# Nanobody substitutions against RNA polymerase sigma24 factor

Our target is the RNA polymerase sigma24 factor from Actinomycetes.

Target sequence: MRSDEDQDRRQFSEYFAARQDVVRRTAYLMCGDWHWADDLTQSAFIRLAAGWHRIRDPQAVDAFVRTCLVRAYLSETRRMWRRRERPVAEPPDVAGADDDAEAATRRVVFARALRQVPPRQRVTLVCRFYQGMDVAETAAVLGCSEGTVKSQTARGLATLREILGDAVTVAAPAWATEGSA

Starting nanobody, numbered sequentially rather than by an antibody scheme: QVQLVESGGGLVQPGGSLRLSCAASGFDFEDSVMNWVRQPPGKGLEWVSGILIAIGLATYADSVEGRFTIIRDNDKKMVYLQMTSLKTEDTAVYYCAKDKNDNLWGGRSLDNLESEGQGTQVTVSS

In silico complex, binder last:
């Protein structure tokens, strides 16, 4: 007969298997580097594993992972700034599972545009529009005022509008938790 | 209260075109993510397209990409769905919906969508 501890491990493993790819892609939108995105993803799931026994609501699990991912990114960015390090060179883009080359190109265009947005504005946009956090949730996660969230959102959107110009079509990467089944 | 009114449906032949309209009120339209969803006969709801109103950034289901264009008019608080190259499988009742969390990709889950009107019927047949 398996213990409650064994059941928790299986449930966590199932959640990890279902979500790791979408969390990894979200991390890439923030940082622009697949190796860094892997590290951020690992950090978020390590924190989830440590808190797994306290979380019962599946929606609360998703929210916890989103917060952990964002805070891991912000913490690493502060560490790099204090050491005056530059991020490692961006790895070459590799088409994932083959979507056709056109769809892969459109995803690269949007991800490239996000990298041109200043880091605090970029993470704000990811929280607001990719993770579906409202202004108050975003402010709490980023440790800033709601006014700051609103101003950083407006600036980030203005930058994206300038870069994307007439191109309003974006490849449809999704949070798989939003209905991919 | 969120109020959404769809119109513009009709009967068209395969290969035809049609433009759907959605009039929106009762919320901050410019800061929202709006979606089109559809319900084919005898089937559940299916996400079609979404748009971040502020910058006109649009997403599409694979089945409609290249054929459908979602359009916004912030001054009139309108969202449109311009449909071309229509197929019989596009036959459905079409609804517009606001994403609760303003998540550009959230409409694919359908759970995040709120406030649908009565919808507008699109029928594609010979």
């Amino acid at each position: 007969m398996r213990s409650d501890e064994d059941q928790d491990r299986r449930q966590f493993s199932e959640y990890f298997a279902a979500r790791q790819d979408v969390v990894r892609r979200t991390a890439y939108l923030m940082c622009g580097d697949w190796h860094w995105a892997d590290d951020l993803t690992q950090s978020a799931f390590i924190r989830l594993a440590a808190g797994w026994h306290r979380i019962r609501d599946p929606q609360a699990v998703d929210a916890f992972v989103r917060t952990c991912l964002v805070r891991a990114y912000l913490s690493e960015t502060r560490r790099m700034w204090r050491r005056r390090e530059r991020p490692v060179a961006e790895p070459p883009d590799v088409a994932g599972a083959d979507d056709d080359a056109e769809a892969a190109t459109r995803r690269v265009v949007f991800a490239r545009a996000l990298r041109q947005v200043p880091p605090r504005q970029r993470v704000t946009l990811v929280c607001r529009f990719y993770q579906g956090m409202d202004v108050a949730e975003t402010a709490a996660v980023l440790g800033c005022s709601e006014g700051t969230v609103k101003s950083q959102t407006a600036r980030g959107l203005a930058t994206l509008r300038e870069i994307l110009g007439d191109a309003v079509t974006v490849a449809a990467p999704a949070w798989a938790t939003e209905g991919s089944a | 209260q969120v109020q959404l009114v769809e119109s513009g449906g009709g009967l068209v032949q395969p290969g035809g075109s049609l433009r759907l309209s959605c009039a929106a009120s009762g919320f901050d339209f410019e800061d929202s993510v709006m979606n089109w969803v559809r319900q084919p006969p005898g089937k559940g709801l299916e996400w079609v397209s979404g748009i971040l109103i502020a910058i006109g950034l649009a997403t599409y289901a694979d089945s409609v990409e290249g054929r459908f264009t979602i359009i916004r008019d912030n001054d009139k608080k309108m969202v449109y769905l311009q449909m071309t190259s229509l197929k019989t499988e596009d036959t459905a009742v079409y609804y517009c919906a606001k994403d609760k969390n303003d998540n550009l990709w959230g409409g694919r889950s359908l759970d995040n969508l709120e406030s649908e009107g009565q919808g507008t019927q699109v029928t594609v047949s010979s």

Every structure and binding outcome here comes from computation, and none has been measured.

## L52Y

In silico, the L52Y mutant's affinity declines relative to the starting design. The binder's L52 rests against target F129, whereas the tyrosine mutant cannot be placed reliably. Perhaps the larger ring does not fit. The starting design remains our parent, the best design so far.

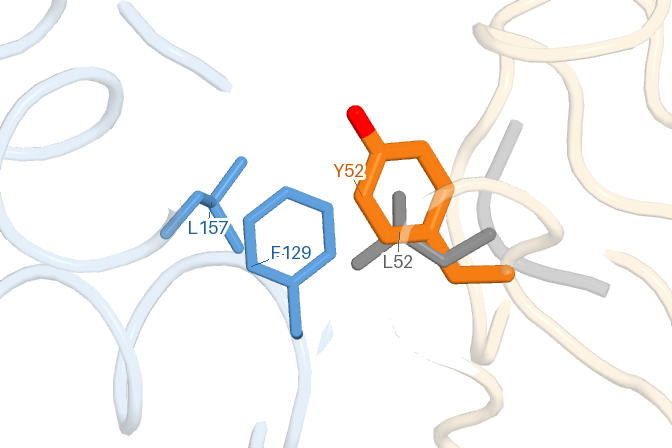
L52Y, with the old side chain gray, the new one orange, and target F129 and L157 blue. These views use one predicted model apiece and draw its polar contacts as dashes; the text counts only contacts that most of the models share.

## D31Y and S109N

With D31Y and S109N together, predicted binding is enhanced. Neither original residue has a steady target contact. Y31 now lies against target L157, while N109 still has no partner. The pose shifts, and binder W105 picks up target A176. An aromatic ring covering a leucine is a plausible gain, but we cannot separate the two substitutions. Both go into the new parent.

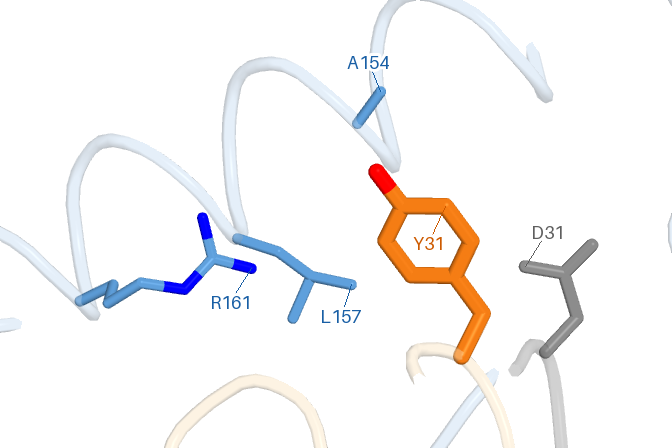
D31Y with target A154, L157 and R161.

## R108T

The R108T mutant shows essentially unchanged predicted binding. Arginine only grazes target T177, and threonine grazes A176 and T177, so in this pose there seems little to gain or lose. We keep R108.

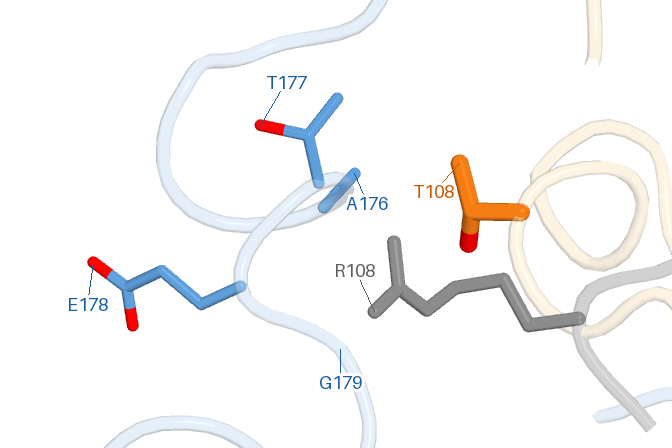
R108T with target A176, T177, E178 and G179.

## L57F

If we introduce L57F, binding is expected to improve. Leucine contacts target F110, V170 and A172; phenylalanine keeps F110 and trades the others for R106 and L164. The broader ring probably suits this surface of aromatic, aliphatic and arginine side chains.

As the pose shifts, binder Y60 also meets target R106. There are apparent costs: binder W105 leaves target A172 and A176, and the binder's acidic D62 and E65 approach the target's acidic D100 and E102. L57F is carried forward.

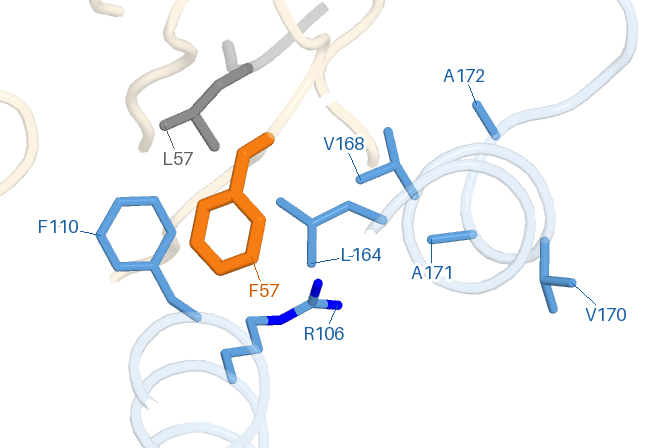
L57F with target R106, F110, L164, V170 and A172.

## G56W

The G56W mutant's computed affinity falls far below the parent's. Glycine has no lasting target contact here, yet with tryptophan we get no dependable pose. The loop may need glycine's small size or its backbone freedom. G56 stays.

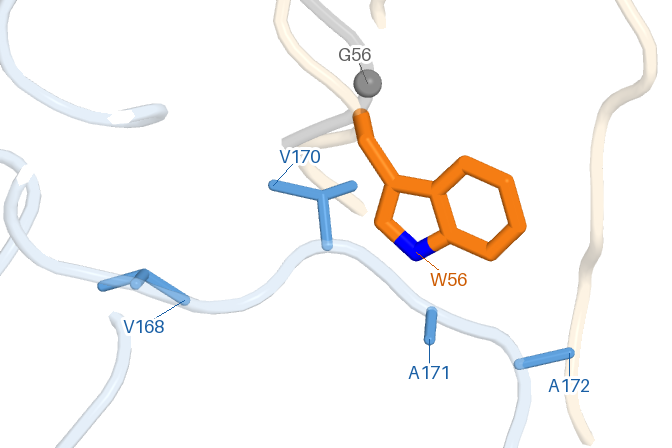
G56W with target V168, V170, A171 and A172.

## L52Y alongside F57

Now take L52Y in the current parent: predicted binding is sharply diminished. Leucine still sits against target F129, and tyrosine again leaves the pose uncertain. The intervening substitutions apparently have not made room for it, and we keep leucine.

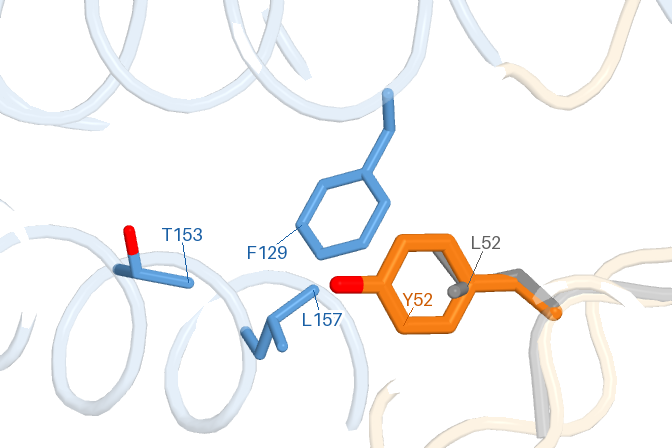
L52Y laid onto the parent's pose, with target F129, T153 and L157.

## F57I and N101G

The mutant with F57I and N101G shows much poorer predicted binding. Isoleucine retains target F110 and L164 but exchanges R106 for V170. Binder N101 lies against target G132, whereas glycine only brushes R128. The pose moves, separating binder Y60 from target R106 and binder W105 from target R107. Losing the ring or loosening the loop around 101 could each be responsible. Neither substitution is kept.

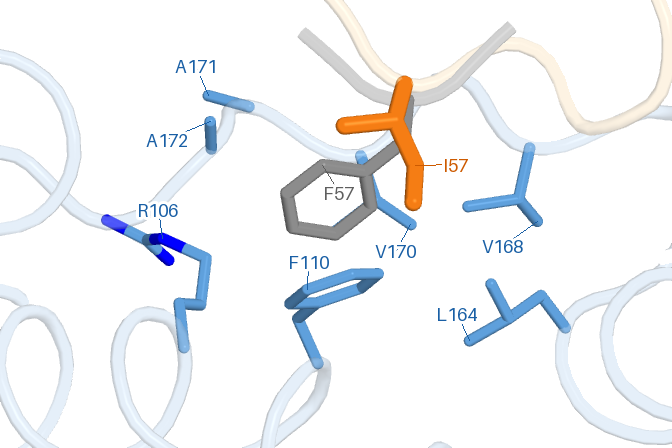
F57I with target R106, F110, L164 and V170.

## L52P

If L52P goes into the binder, binding is predicted to weaken greatly. In place of leucine's contact with target F129, we have a complex too uncertain to interpret. Proline has less reach and constrains the backbone, and either could matter. The parent stands.

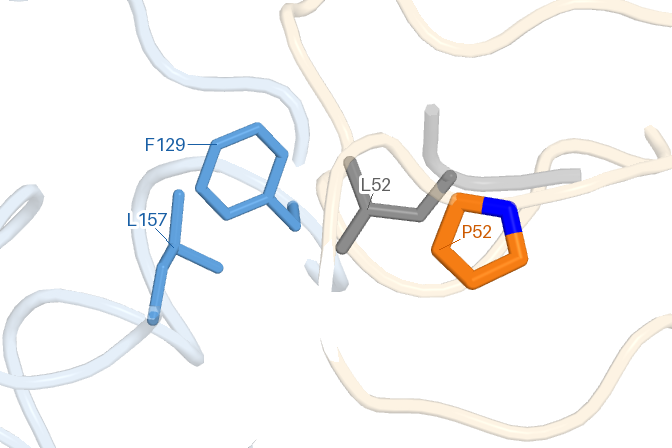
L52P laid onto the parent's pose, with target F129 and L157.

## G56M

In silico, the G56M mutant's affinity drops steeply relative to the parent. Where glycine has no partner, methionine makes only glancing contact with target V168. The binder shifts, its E65 coming off target E102 and its D62 moving away from target D100. Even a flexible side chain seems to disturb the fit, so we retain glycine.

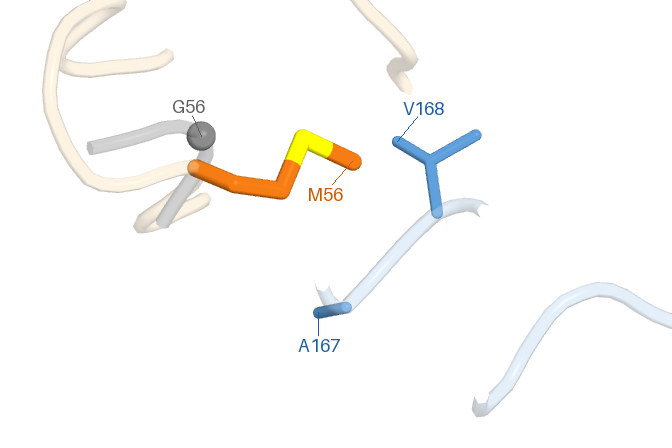
G56M with target A167 and V168.

## G56F

For mutant G56F, modelled binding is greatly diminished. Unlike glycine, the ring reaches target V168 and T169, but only faintly, and in the shifted pose binder Y60 loses target R106. Tryptophan, methionine and phenylalanine together suggest little tolerance for bulk here. The parent is unchanged.

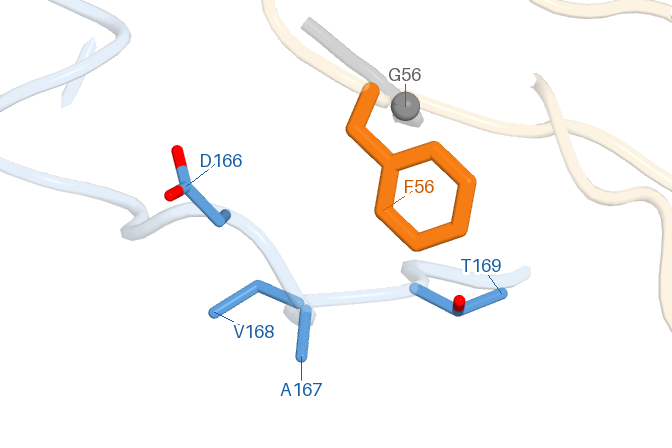
G56F with target D166, A167, V168 and T169.

## V33S and L104I

The mutant carrying V33S and L104I shows far poorer predicted binding. In the parent, V33 lightly touches target F129, while L104 leans on target F110 and forms a backbone-to-backbone hydrogen bond with F129. The mutant has no trustworthy pose. Added polarity at 33 or branching near the backbone at 104 might upset this hydrophobic patch, but we cannot tell which. We keep neither.

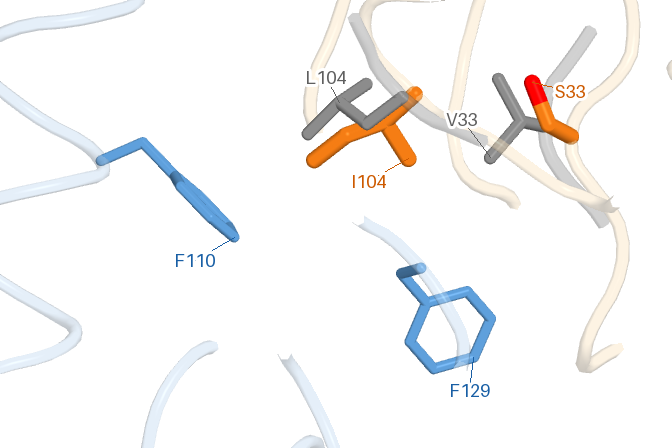
V33S and L104I with target F110 and F129.

## V33M and A54Q

If we introduce V33M and A54Q, binding is expected to become much weaker. The parent's V33 skims target F129, and the backbone of its A54 hydrogen-bonds to target R161. Both replacements are larger, so crowding is possible, though without a reliable pose the contacts cannot tell us. Both are set aside.

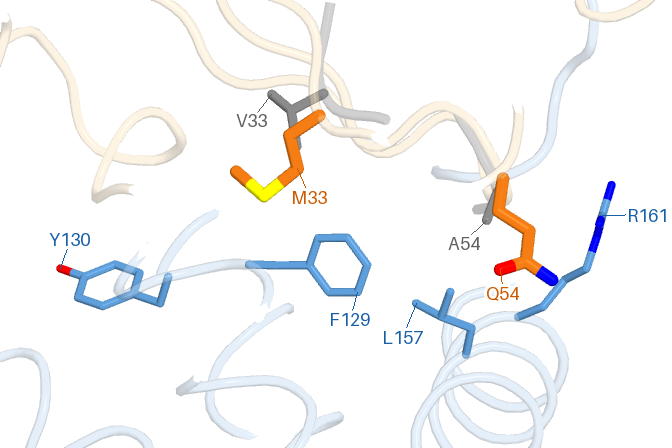
V33M and A54Q with target F129, Y130, L157 and R161.

## G107P

The G107P mutant's computed affinity improves greatly over the parent's. Notice that neither glycine nor proline makes steady contact with the target. The changes appear elsewhere: binder V33 settles against target F129, and binder N101 hydrogen-bonds to the backbone of target G132. Binder R108 also approaches target R66, a potentially repulsive pairing.

Proline restricts a backbone that glycine leaves flexible, so we might infer that it holds the loop in a useful shape. This mutant becomes the parent.

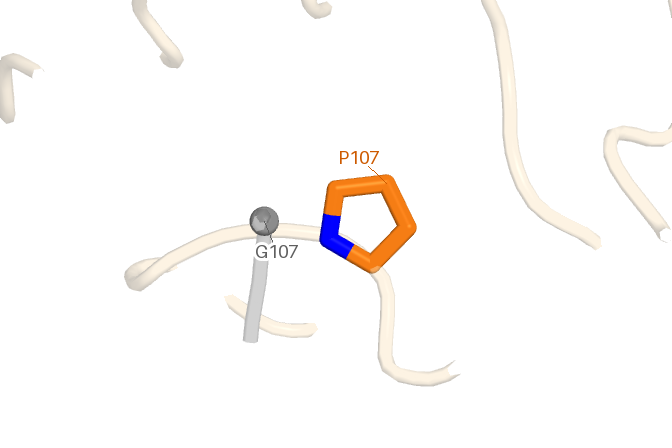
G107P, with no target residue near enough to be drawn.

## L52I and N103S

With L52I and N103S, predicted binding is diminished. In this parent, L52 contacts target F129 and L157; isoleucine keeps F129 but swaps L157 for F110. Asparagine and serine at 103 both have only light contacts around target F129 and G132. Binder R108 also loses its hydrogen bond to the backbone of target Q131. Either loss could contribute, and neither substitution goes forward.

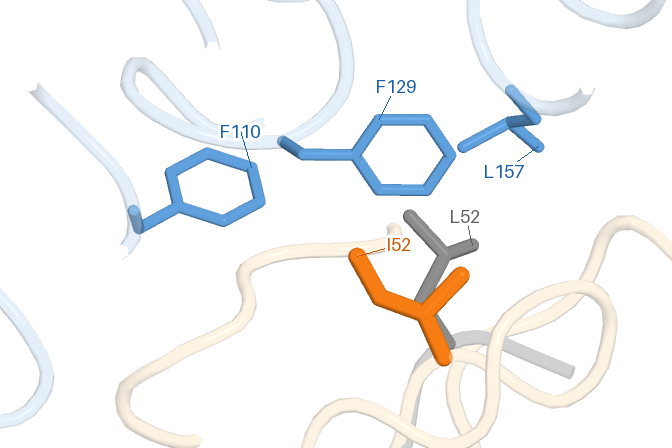
L52I with target F110, F129 and L157.

## N103F and R108S

The mutant with N103F and R108S shows poorer modelled binding. Phenylalanine turns a loosely engaged position into a contact with target F110. Serine, however, gives up arginine's hydrogen bonds to the backbone of target Q131 and G132, and merely grazes target V22 and R25.

The pose rearranges, with binder D102 gaining a hydrogen bond to target Y130 and binder N101 letting go of target G132. The new contacts apparently do not repay the lost hold on that target loop. We stay with the parent.

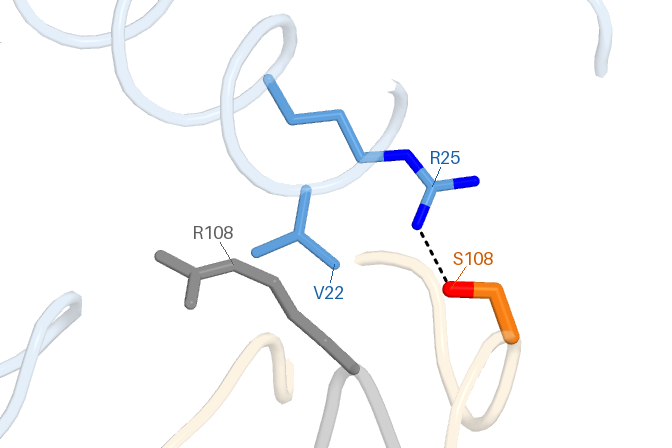
R108S with target V22 and R25, the parent laid onto the new pose.

## D102Y and N103Y

If D102Y and N103Y are introduced, binding is predicted to weaken substantially. Binder D102 forms a salt bridge with target R128. Tyrosine keeps its contact with target F129 and reaches D134, but cannot supply the charge. Y103 lies more firmly on target Y130 and G132 than asparagine does, while binder N101 loses its hydrogen bond to G132. Extra aromatic surface seems a poor exchange for these polar interactions, although we cannot apportion the blame. We keep neither substitution.

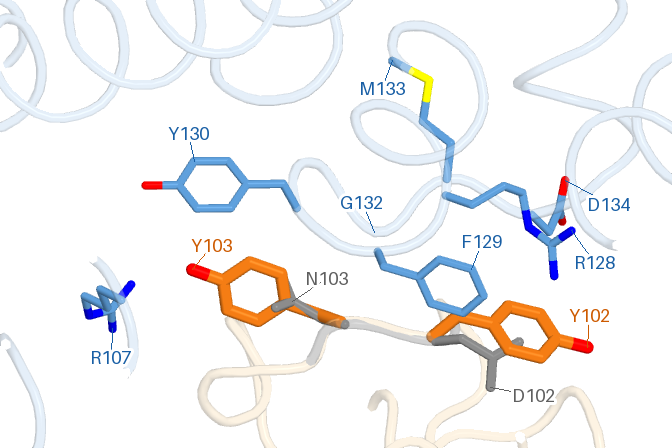
D102Y and N103Y with target R128, F129, Y130, G132 and D134.

## L52M

In silico, the L52M mutant's affinity declines relative to the parent. Methionine keeps leucine's contacts with target F129 and L157 and adds F110, so the contacts do not explain the decline. Leucine's particular shape may simply fit best among the residues tried here, and it stays.

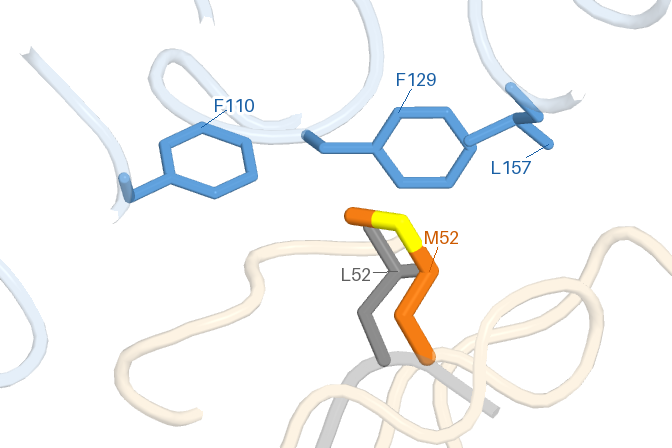
L52M with target F110, F129 and L157.

## L104G

For mutant L104G, predicted binding is severely diminished. Glycine preserves the backbone hydrogen bond with target F129 but loses leucine's contact with target F110. The pose shifts, and although binder W105 gains target F129, binder Y31, V33 and Y60 lose target A154, F129 and R106, respectively. The leucine side chain probably helps seat the wider interface, and we retain it.

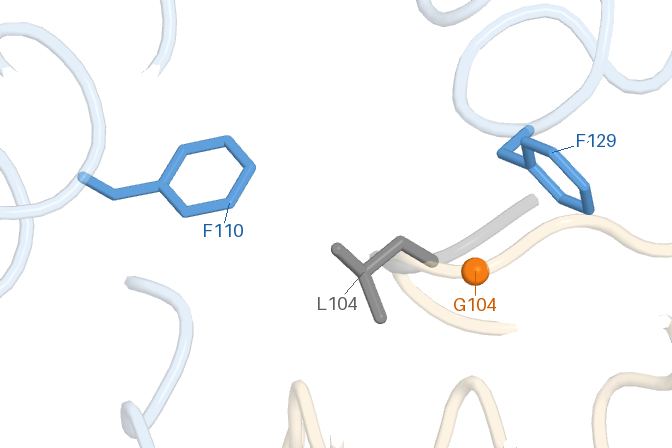
L104G with target F110 and F129.

## The resulting design

The best design overall carries D31Y, L57F, G107P and S109N, and its predicted binding is far better than the starting design's.

Final sequence: QVQLVESGGGLVQPGGSLRLSCAASGFDFEYSVMNWVRQPPGKGLEWVSGILIAIGFATYADSVEGRFTIIRDNDKKMVYLQMTSLKTEDTAVYYCAKDKNDNLWGPRNLDNLESEGQGTQVTVSS

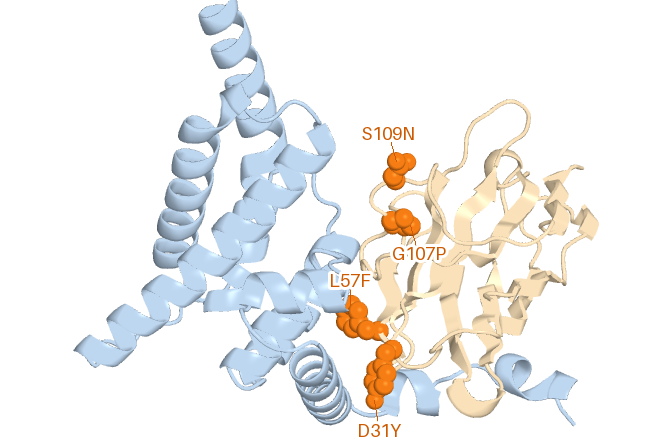
The whole complex, with the target pale blue, the binder pale orange, and side chains that differ from the start as orange spheres.

So what does this target want? The predictions favor hydrophobic coverage of target F110, F129 and L157. On the binder, that means leucine at 52 and 104 and an aromatic ring at 57, supported by Y31, V33, A54 and I55. The binder's framework also contributes, with R19, I71, Y80 and Q82 gathered around target W175, though no mutant tests those contacts.

Beside the hydrophobic patch, the predictions favor keeping the binder's polar partners: acidic D102 for target R128, and N101 and R108 for the target backbone around G132. The evidence that these matter comes from paired substitutions, so it is less direct. Two binder positions matter without any steady target contact: glycine is preferred at 56, and proline at 107.

The predictions argue against bulk at binder position 56, tyrosine, proline or methionine at 52, and removing the side chain at 104. They also caution us against adding aromatic contacts at 102 and 103 at the expense of the salt bridge and hydrogen bonds already there.